Substitutions in a nanobody directed at L-dopachrome isomerase

The target, L-dopachrome isomerase from a protostome, had this sequence: MPTLTINTNLPASSIPNDFLKTTANVVAASLGKPLSYVVVHISPGQLMSFGATDEPCAIANLYSIGCLSPKENKKHSAALFEHIEKVLGIKGNRMYINFIDLPATDVGYSGKTFAG

The starting design, a nanobody of 125 residues, had this sequence: DVQLVESGGGLVQPGGSLRLSCAASGRTLDEQVTGWFRQAPGKAREFVVAIFLSISLKDAVSLEGRFTISRDNAKNTVYLQINSLRPEDTAVYYCASQRGVNVDYFSDPSKYDYWGQGTLVTVSS

Backbone model:
Amino acid sequence: MPTLTINTNLPASSIPNDFLKTTANVVAASLGKPLSYVVVHISPGQLMSFGATDEPCAIANLYSIGCLSPKENKKHSAALFEHIEKVLGIKGNRMYINFIDLPATDVGYSGKTFAG
Amino acid sequence: DVQLVESGGGLVQPGGSLRLSCAASGRTLDEQVTGWFRQAPGKAREFVVAIFLSISLKDAVSLEGRFTISRDNAKNTVYLQINSLRPEDTAVYYCASQRGVNVDYFSDPSKYDYWGQGTLVTVSS
């Protein structure tokens, strides 16, 4: 069930056509989870600042059931920051990624939770 | 399109090491899934290891950590370091790349679109 959400002040025209697909692959590979369960959502054109400036910036949340230990999050941060800077041009000092570990009881899918 | 050329194969003694190279032209490999496969005589093609960005993609069961993949983006080249070579590692080693990236299928040769010609590794008994 991994979900990555991104809000950015970049205009929609700056988002590559394949961004959702390429970014989903980064999430799946980094977490070691199936690509078919990954959701990527980007909201461009947002009113945002970082450090009180409106230069390109972003805020992201990575949700997962497990695979977000402190050691693993260092790996995810490195992979996601490298990818996002390369494809969107957002510098690593102008973005935060929050890592949000969810219990299986707290995630719904197909009318049930992942806790059974 | 991408063209892949493997090199670095040869005859080695058991317990030795080799570093295979996969040089790409036509397209950069840095955002592609690039994999190494091998095929021994009379055997099916076998997945070895793959790489996507800085992430090594490995099957959980095989190869005991003797195979390490890395990438040099400046040279558009992917490497396979093979350590503690055994006679059963004798095979033609192939480099392959996915055009449409799908990391779920990193170990499935049918999901790779571009293939090199192969480089032969022979481990003497």

The site lay mainly on two helical stretches of the target, Lys21 to Ser30 and Lys75 to Lys86, and extended to Lys33 through Ser36. Residues are numbered sequentially along each chain, without an antibody numbering scheme. All structures and binding effects described here were computed, and none was measured.

At the start, the nanobody's CDR1 met target Lys86 through Asp30 and Glu31. In CDR2, Phe52, Leu53 and Ile55 covered target Asn25, Val26, Ala29 and Ser30. In CDR3, Val101, Val103 and Asp104 reached target Asn25, Ala29, Pro34 and Leu35. Each step made one substitution in the best nanobody so far, called the reference.

Step 1. Changing Leu57 to Phe in CDR2 was predicted to impair binding. The leucine had only grazed target Ala29, and the variant could not be placed on the target with confidence. A rigid aromatic ring may have been hard to accommodate there, although so faint a contact explained little. The starting design remained the reference.

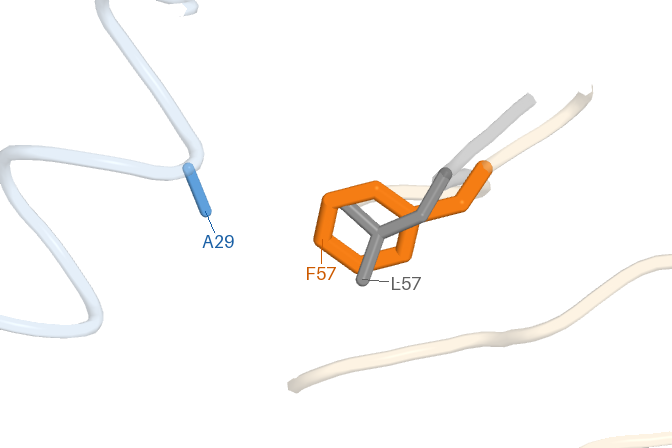
Leu57 to Phe beside target Ala29, with the old side chain gray, the new one orange and target residues blue. Each close-up shows one of several predicted models, with close polar atoms joined by dashes; the discussion ignores those that don't recur across predictions.

Step 2. With Glu31 changed to Trp in CDR1, predicted binding was reduced. The glutamate had rested against target Lys86, whereas the tryptophan variant had no reliable pose. Exchanging a flexible acid for a bulky ring may have suited the neighborhood of that lysine poorly. Glu31 was retained.

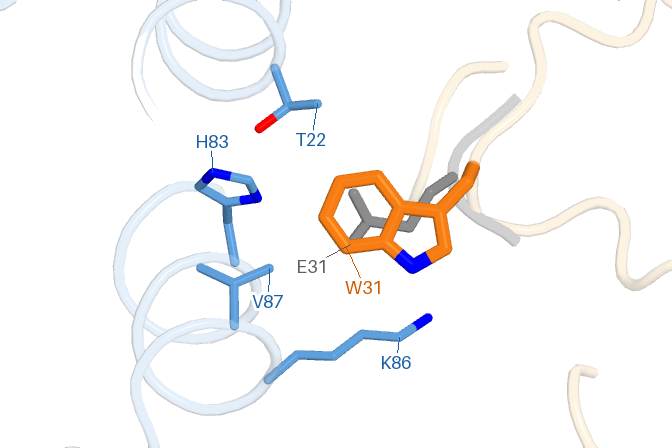
Glu31 to Trp with target Thr22, His83, Lys86 and Val87.

Step 3. Substitution of Asp104 to Gly in CDR3 was expected to hurt. The aspartate had lain against target Pro34 and Leu35 and formed a hydrogen bond to the Leu35 backbone. The model found no convincing placement for the variant. Glycine has no side chain to make such contacts and may also have loosened the loop, so the aspartate stayed.

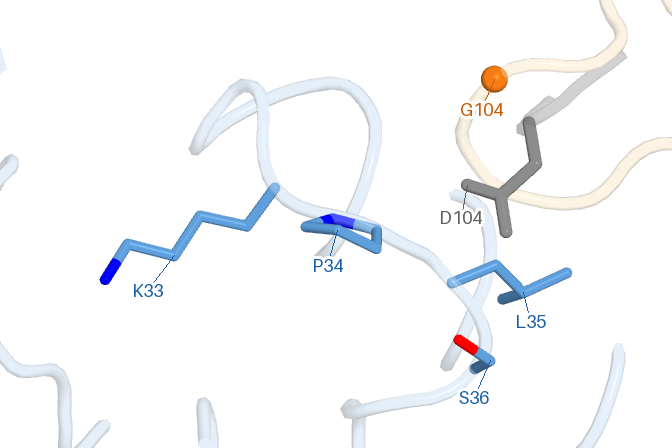
Asp104 to Gly, with the variant laid onto the earlier design's pose, near target Lys33, Pro34, Leu35 and Ser36.

Step 4. Leu53 to Tyr, in CDR2, was predicted to stabilize the complex. Leucine had touched only target Val26. Tyrosine kept that contact, extended to target Glu82 and His83, and made a hydrogen bond to His83. Framework Arg71 of the nanobody also gained a salt bridge with target Glu82. A long ring with a polar tip appeared well suited to spanning the two helices, and this variant became the reference.

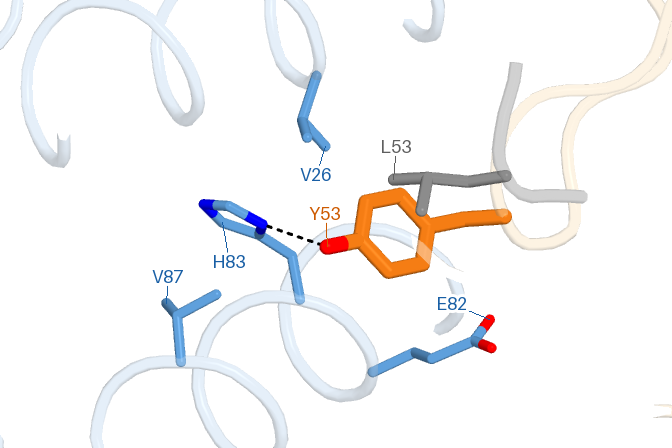
Leu53 to Tyr with target Val26, Glu82, His83 and Val87.

Step 5. Glu31 to Trp, now made alongside Tyr53, left the nanobody less likely to bind, by the model. The tryptophan kept the glutamate's contact with target Lys86 and added target Val87, but the nanobody's Phe52 lost a contact that it made with target Ala29 in the reference. The large ring may have found room at the expense of the fit nearby. It was not kept.

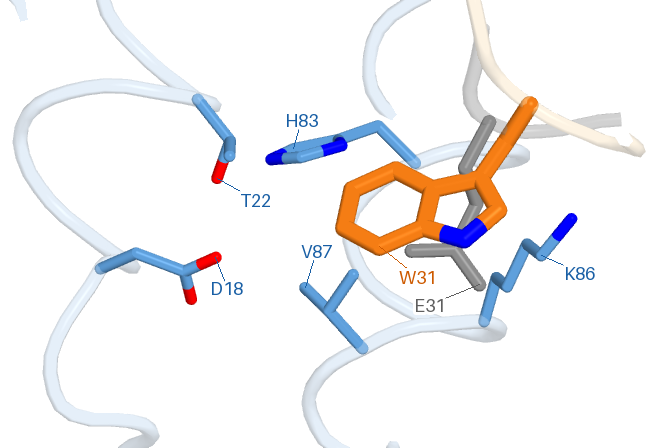
Glu31 to Trp with target Asp18, Thr22, His83, Lys86 and Val87.

Step 6. When Asn102 was changed to Ile in CDR3, predicted binding was sharply reduced. The asparagine had merely brushed target Asn25 and Leu35, and the variant's position on the target was uncertain. Such light contacts did not account for the loss. Possibly the branched isoleucine disturbed the loop between nanobody Val101 and Val103, both of which met the target. Asn102 stayed.

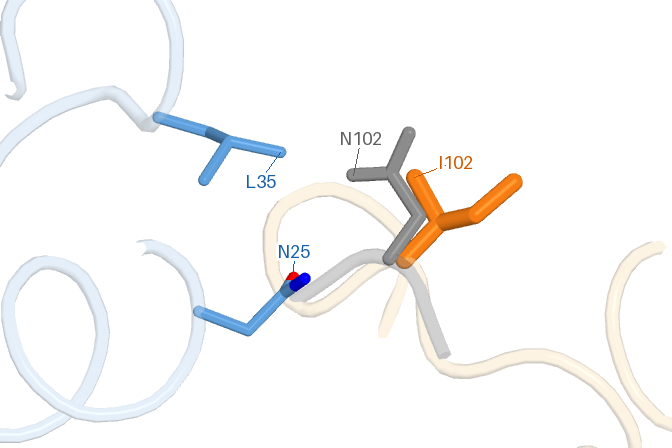
Asn102 to Ile with target Asn25 and Leu35.

Step 7. Leu57 to Phe, repeated in the reference carrying Tyr53, was predicted to impair binding severely. In this background the leucine sat directly against target Ala29, and phenylalanine again gave no dependable pose. The closer contact may have left less room for a ring than in step 1. The substitution was discarded.

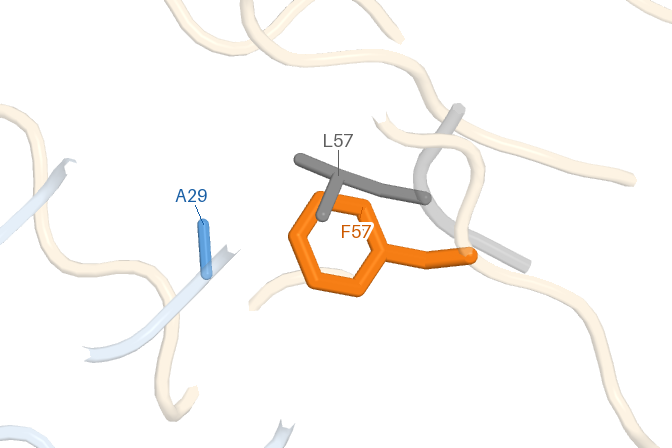
Leu57 to Phe next to target Ala29.

Step 8. Changing Tyr53 to His was predicted to destabilize the complex. Histidine only skimmed target Val26, Glu82 and His83 and lacked the tyrosine's hydrogen bond to His83. Nanobody Ser54 gained a hydrogen bond to target Glu82, but the Arg71 salt bridge and the contact of Phe52 with target Ala29 disappeared. Like leucine, histidine was probably too short to span the helices well. Tyr53 was retained.

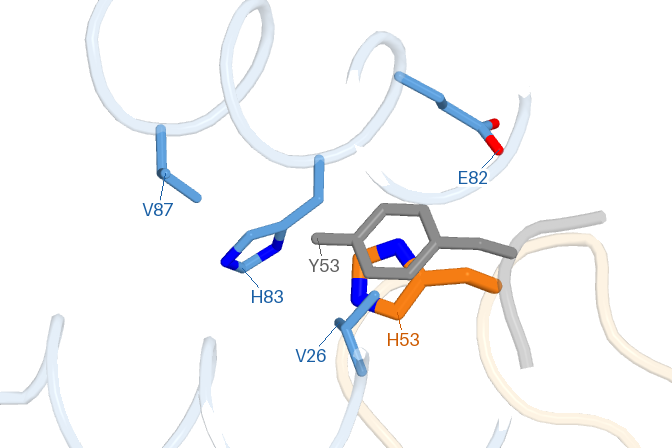
Tyr53 to His with target Val26, Glu82, His83 and Val87.

Step 9. Ile55 to His, in CDR2, made the nanobody far less likely to bind, by the model. Isoleucine had nestled against target Ala29, Ser30 and Ala79, while the histidine variant could not be positioned reliably. These small residues offer a largely nonpolar surface, which presumably suited a branched hydrocarbon better than a polar ring. The reference was unchanged.

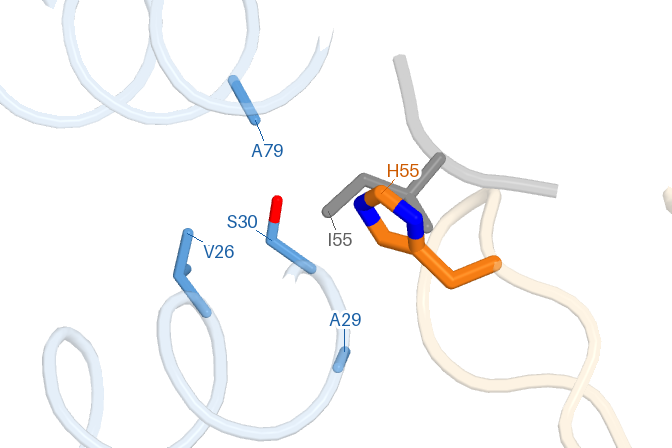
Ile55 to His with target Val26, Ala29, Ser30 and Ala79.

Step 10. Substitution of Leu57 to Trp was expected to hurt greatly. Where leucine had leaned on target Ala29, the still larger tryptophan yielded no trustworthy arrangement of the complex. Together with the phenylalanine results, this suggested that the position tolerated aromatic bulk poorly. Leu57 remained.

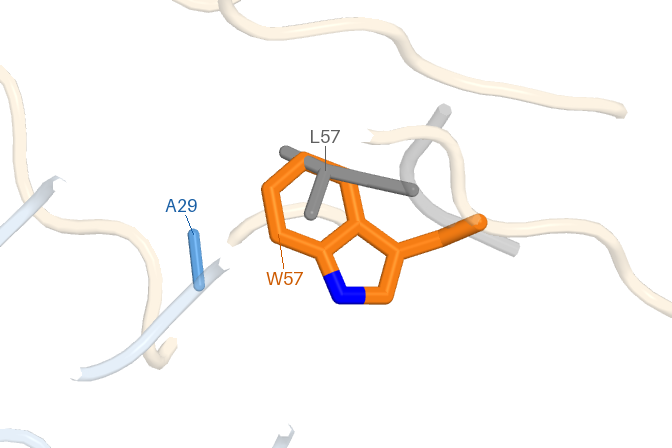
Leu57 to Trp next to target Ala29.

Step 11. With Glu31 changed to Tyr, predicted binding was improved. In place of the glutamate's contact with target Lys86, tyrosine lay against target Thr22 and His83 and formed a hydrogen bond to target Asn25. Nanobody Asp30 settled against target Lys86, and framework Asn73 gained a hydrogen bond to target Glu82. Since tryptophan had impaired predicted binding here, the benefit probably came from tyrosine's narrower shape and hydroxyl rather than from aromatic character alone. The design with Tyr31 and Tyr53 became the reference.

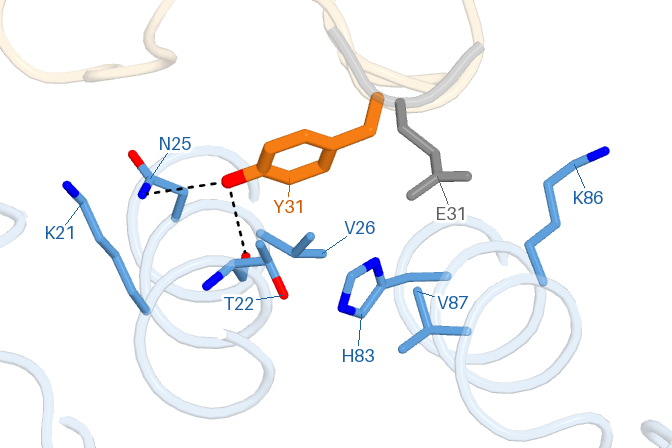
Glu31 to Tyr with target Lys21, Thr22, Asn25, Val26, His83, Lys86 and Val87.

Step 12. Asp30 to Ser, in CDR1, was predicted to destabilize the complex greatly. The aspartate's salt bridge and close packing with target Lys86 gave way to a hydrogen bond, and nanobody Tyr31 lost contact with target His83. A neutral hydroxyl was apparently a poor replacement for a negative charge opposite the lysine. Asp30 was kept.

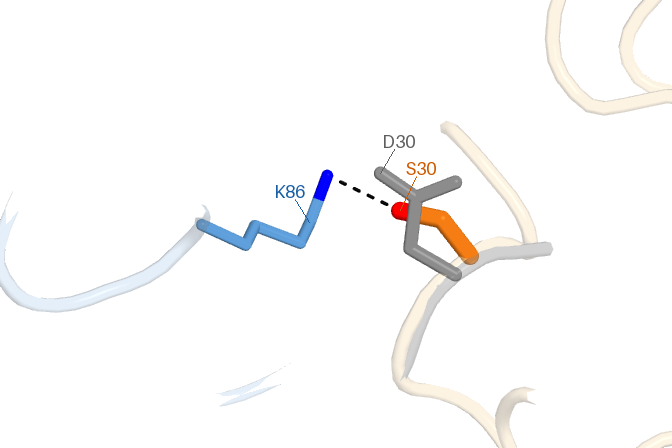
Asp30 to Ser beside target Lys86.

Step 13. Predicted binding was much reduced on changing Tyr31 to Gly. This removed the side chain that had met target Thr22, Asn25 and His83, and no credible pose emerged. The result supported the inference that the tyrosine contributed through its own contacts, although glycine may also have made CDR1 more flexible. Tyr31 stayed.

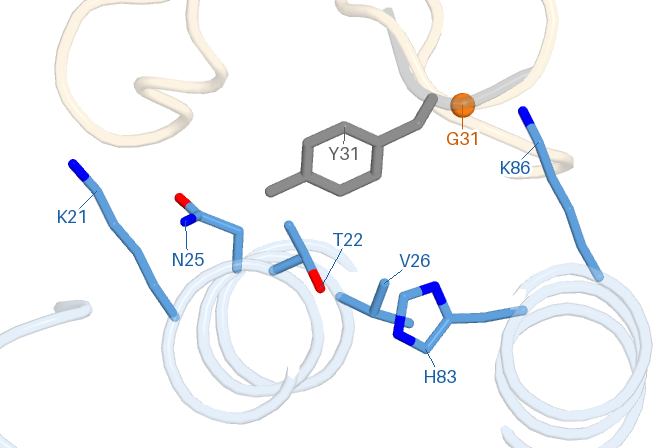
Tyr31 to Gly with target Lys21, Thr22, Asn25, Val26, His83 and Lys86.

Step 14. Changing Asp30 to Tyr was predicted to impair binding severely. Tyrosine could not reproduce the salt bridge with target Lys86, and the variant's placement was unresolved. A small and a large neutral residue had now both fared badly, which pointed to charge as the likely requirement. The aspartate was again retained.

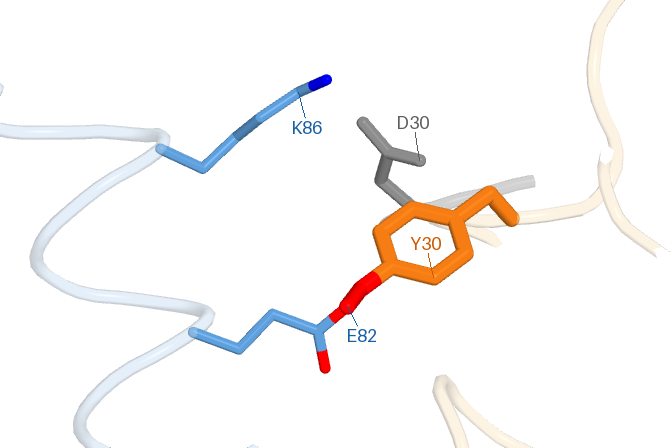
Asp30 to Tyr with target Glu82 and Lys86.

Step 15. Gly100 to Glu, in CDR3, was expected to help. Neither residue made a consistent contact with the target, so the contacts did not explain the gain. Replacing glycine may have restrained the loop, or the added charge may have acted at a distance. The variant became the reference, carrying Glu100 with both tyrosines.

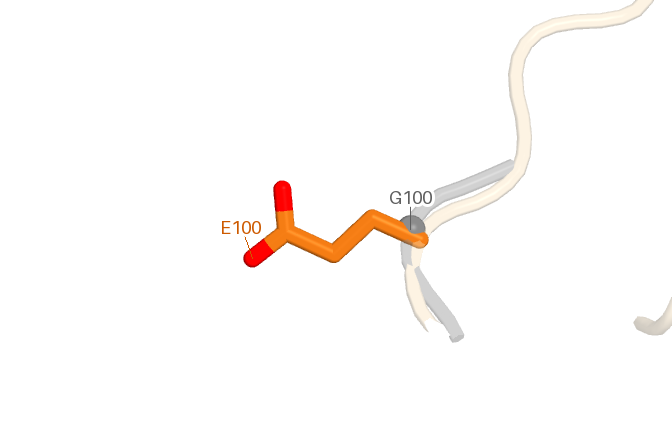
Gly100 to Glu, with no target residue close enough to be drawn.

Step 16. With Ile55 changed to Ala, the nanobody was less likely to bind, by the model. Alanine still touched target Ala29 but no longer reached Ser30 or Ala79. Nanobody Tyr31 gained a hydrogen bond to target His83 and contact with Lys86, while the hydrogen bond from Tyr53 shifted to the His83 backbone. The Arg71 salt bridge and the packing of Asp30 against target Lys86 were lost. Alanine was probably too small to fill the space between the helices, and Ile55 was retained.

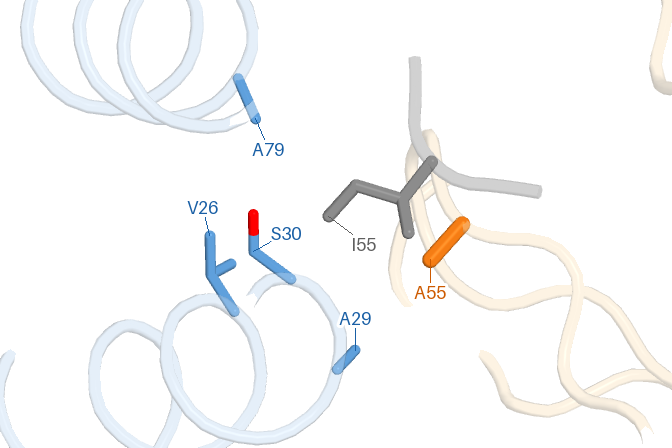
Ile55 to Ala with target Val26, Ala29, Ser30 and Ala79.

The best design was that of step 15, which combined Leu53 to Tyr, Glu31 to Tyr and Gly100 to Glu. Its interface was modelled with confidence, and it was predicted to bind far better than the starting design. Its sequence was: DVQLVESGGGLVQPGGSLRLSCAASGRTLDYQVTGWFRQAPGKAREFVVAIFYSISLKDAVSLEGRFTISRDNAKNTVYLQINSLRPEDTAVYYCASQREVNVDYFSDPSKYDYWGQGTLVTVSS

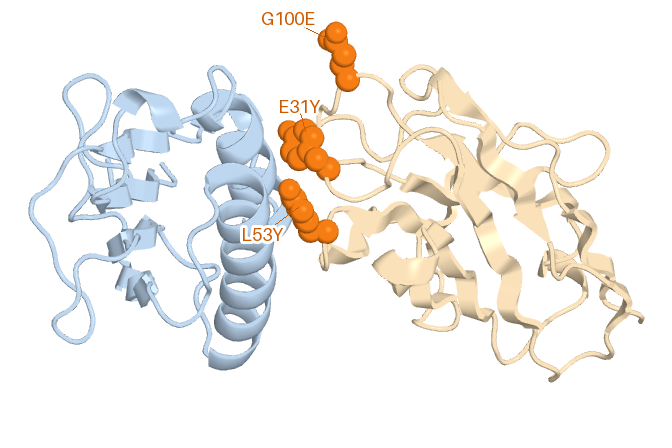
The final complex, with the target pale blue, the nanobody pale orange and the side chains that differ from the start as orange spheres.

For this target, the predictions favored a binder that spanned both helices. Tyrosines at nanobody positions 31 and 53 combined ring packing with hydrogen bonds to target Asn25 and His83, respectively, and aspartate at 30 paired with target Lys86. Medium-sized aliphatic side chains, Ile55 and Leu57, suited the surface around target Ala29. Asp104 held the edge of the site at the backbone of target Leu35, and Asn102 and Glu100 were preferred for less certain reasons. Nanobody Phe52, Val101 and Val103 covered the region around target Asn25, while Arg71 and Asn73 engaged target Glu82, but these five were never varied.

The predictions argued against neutral replacements at nanobody position 30, tryptophan or glycine at 31, and shorter side chains at 53. They also disfavored a polar ring or a very small residue at 55, aromatic bulk at 57, isoleucine at 102 and glycine at 104.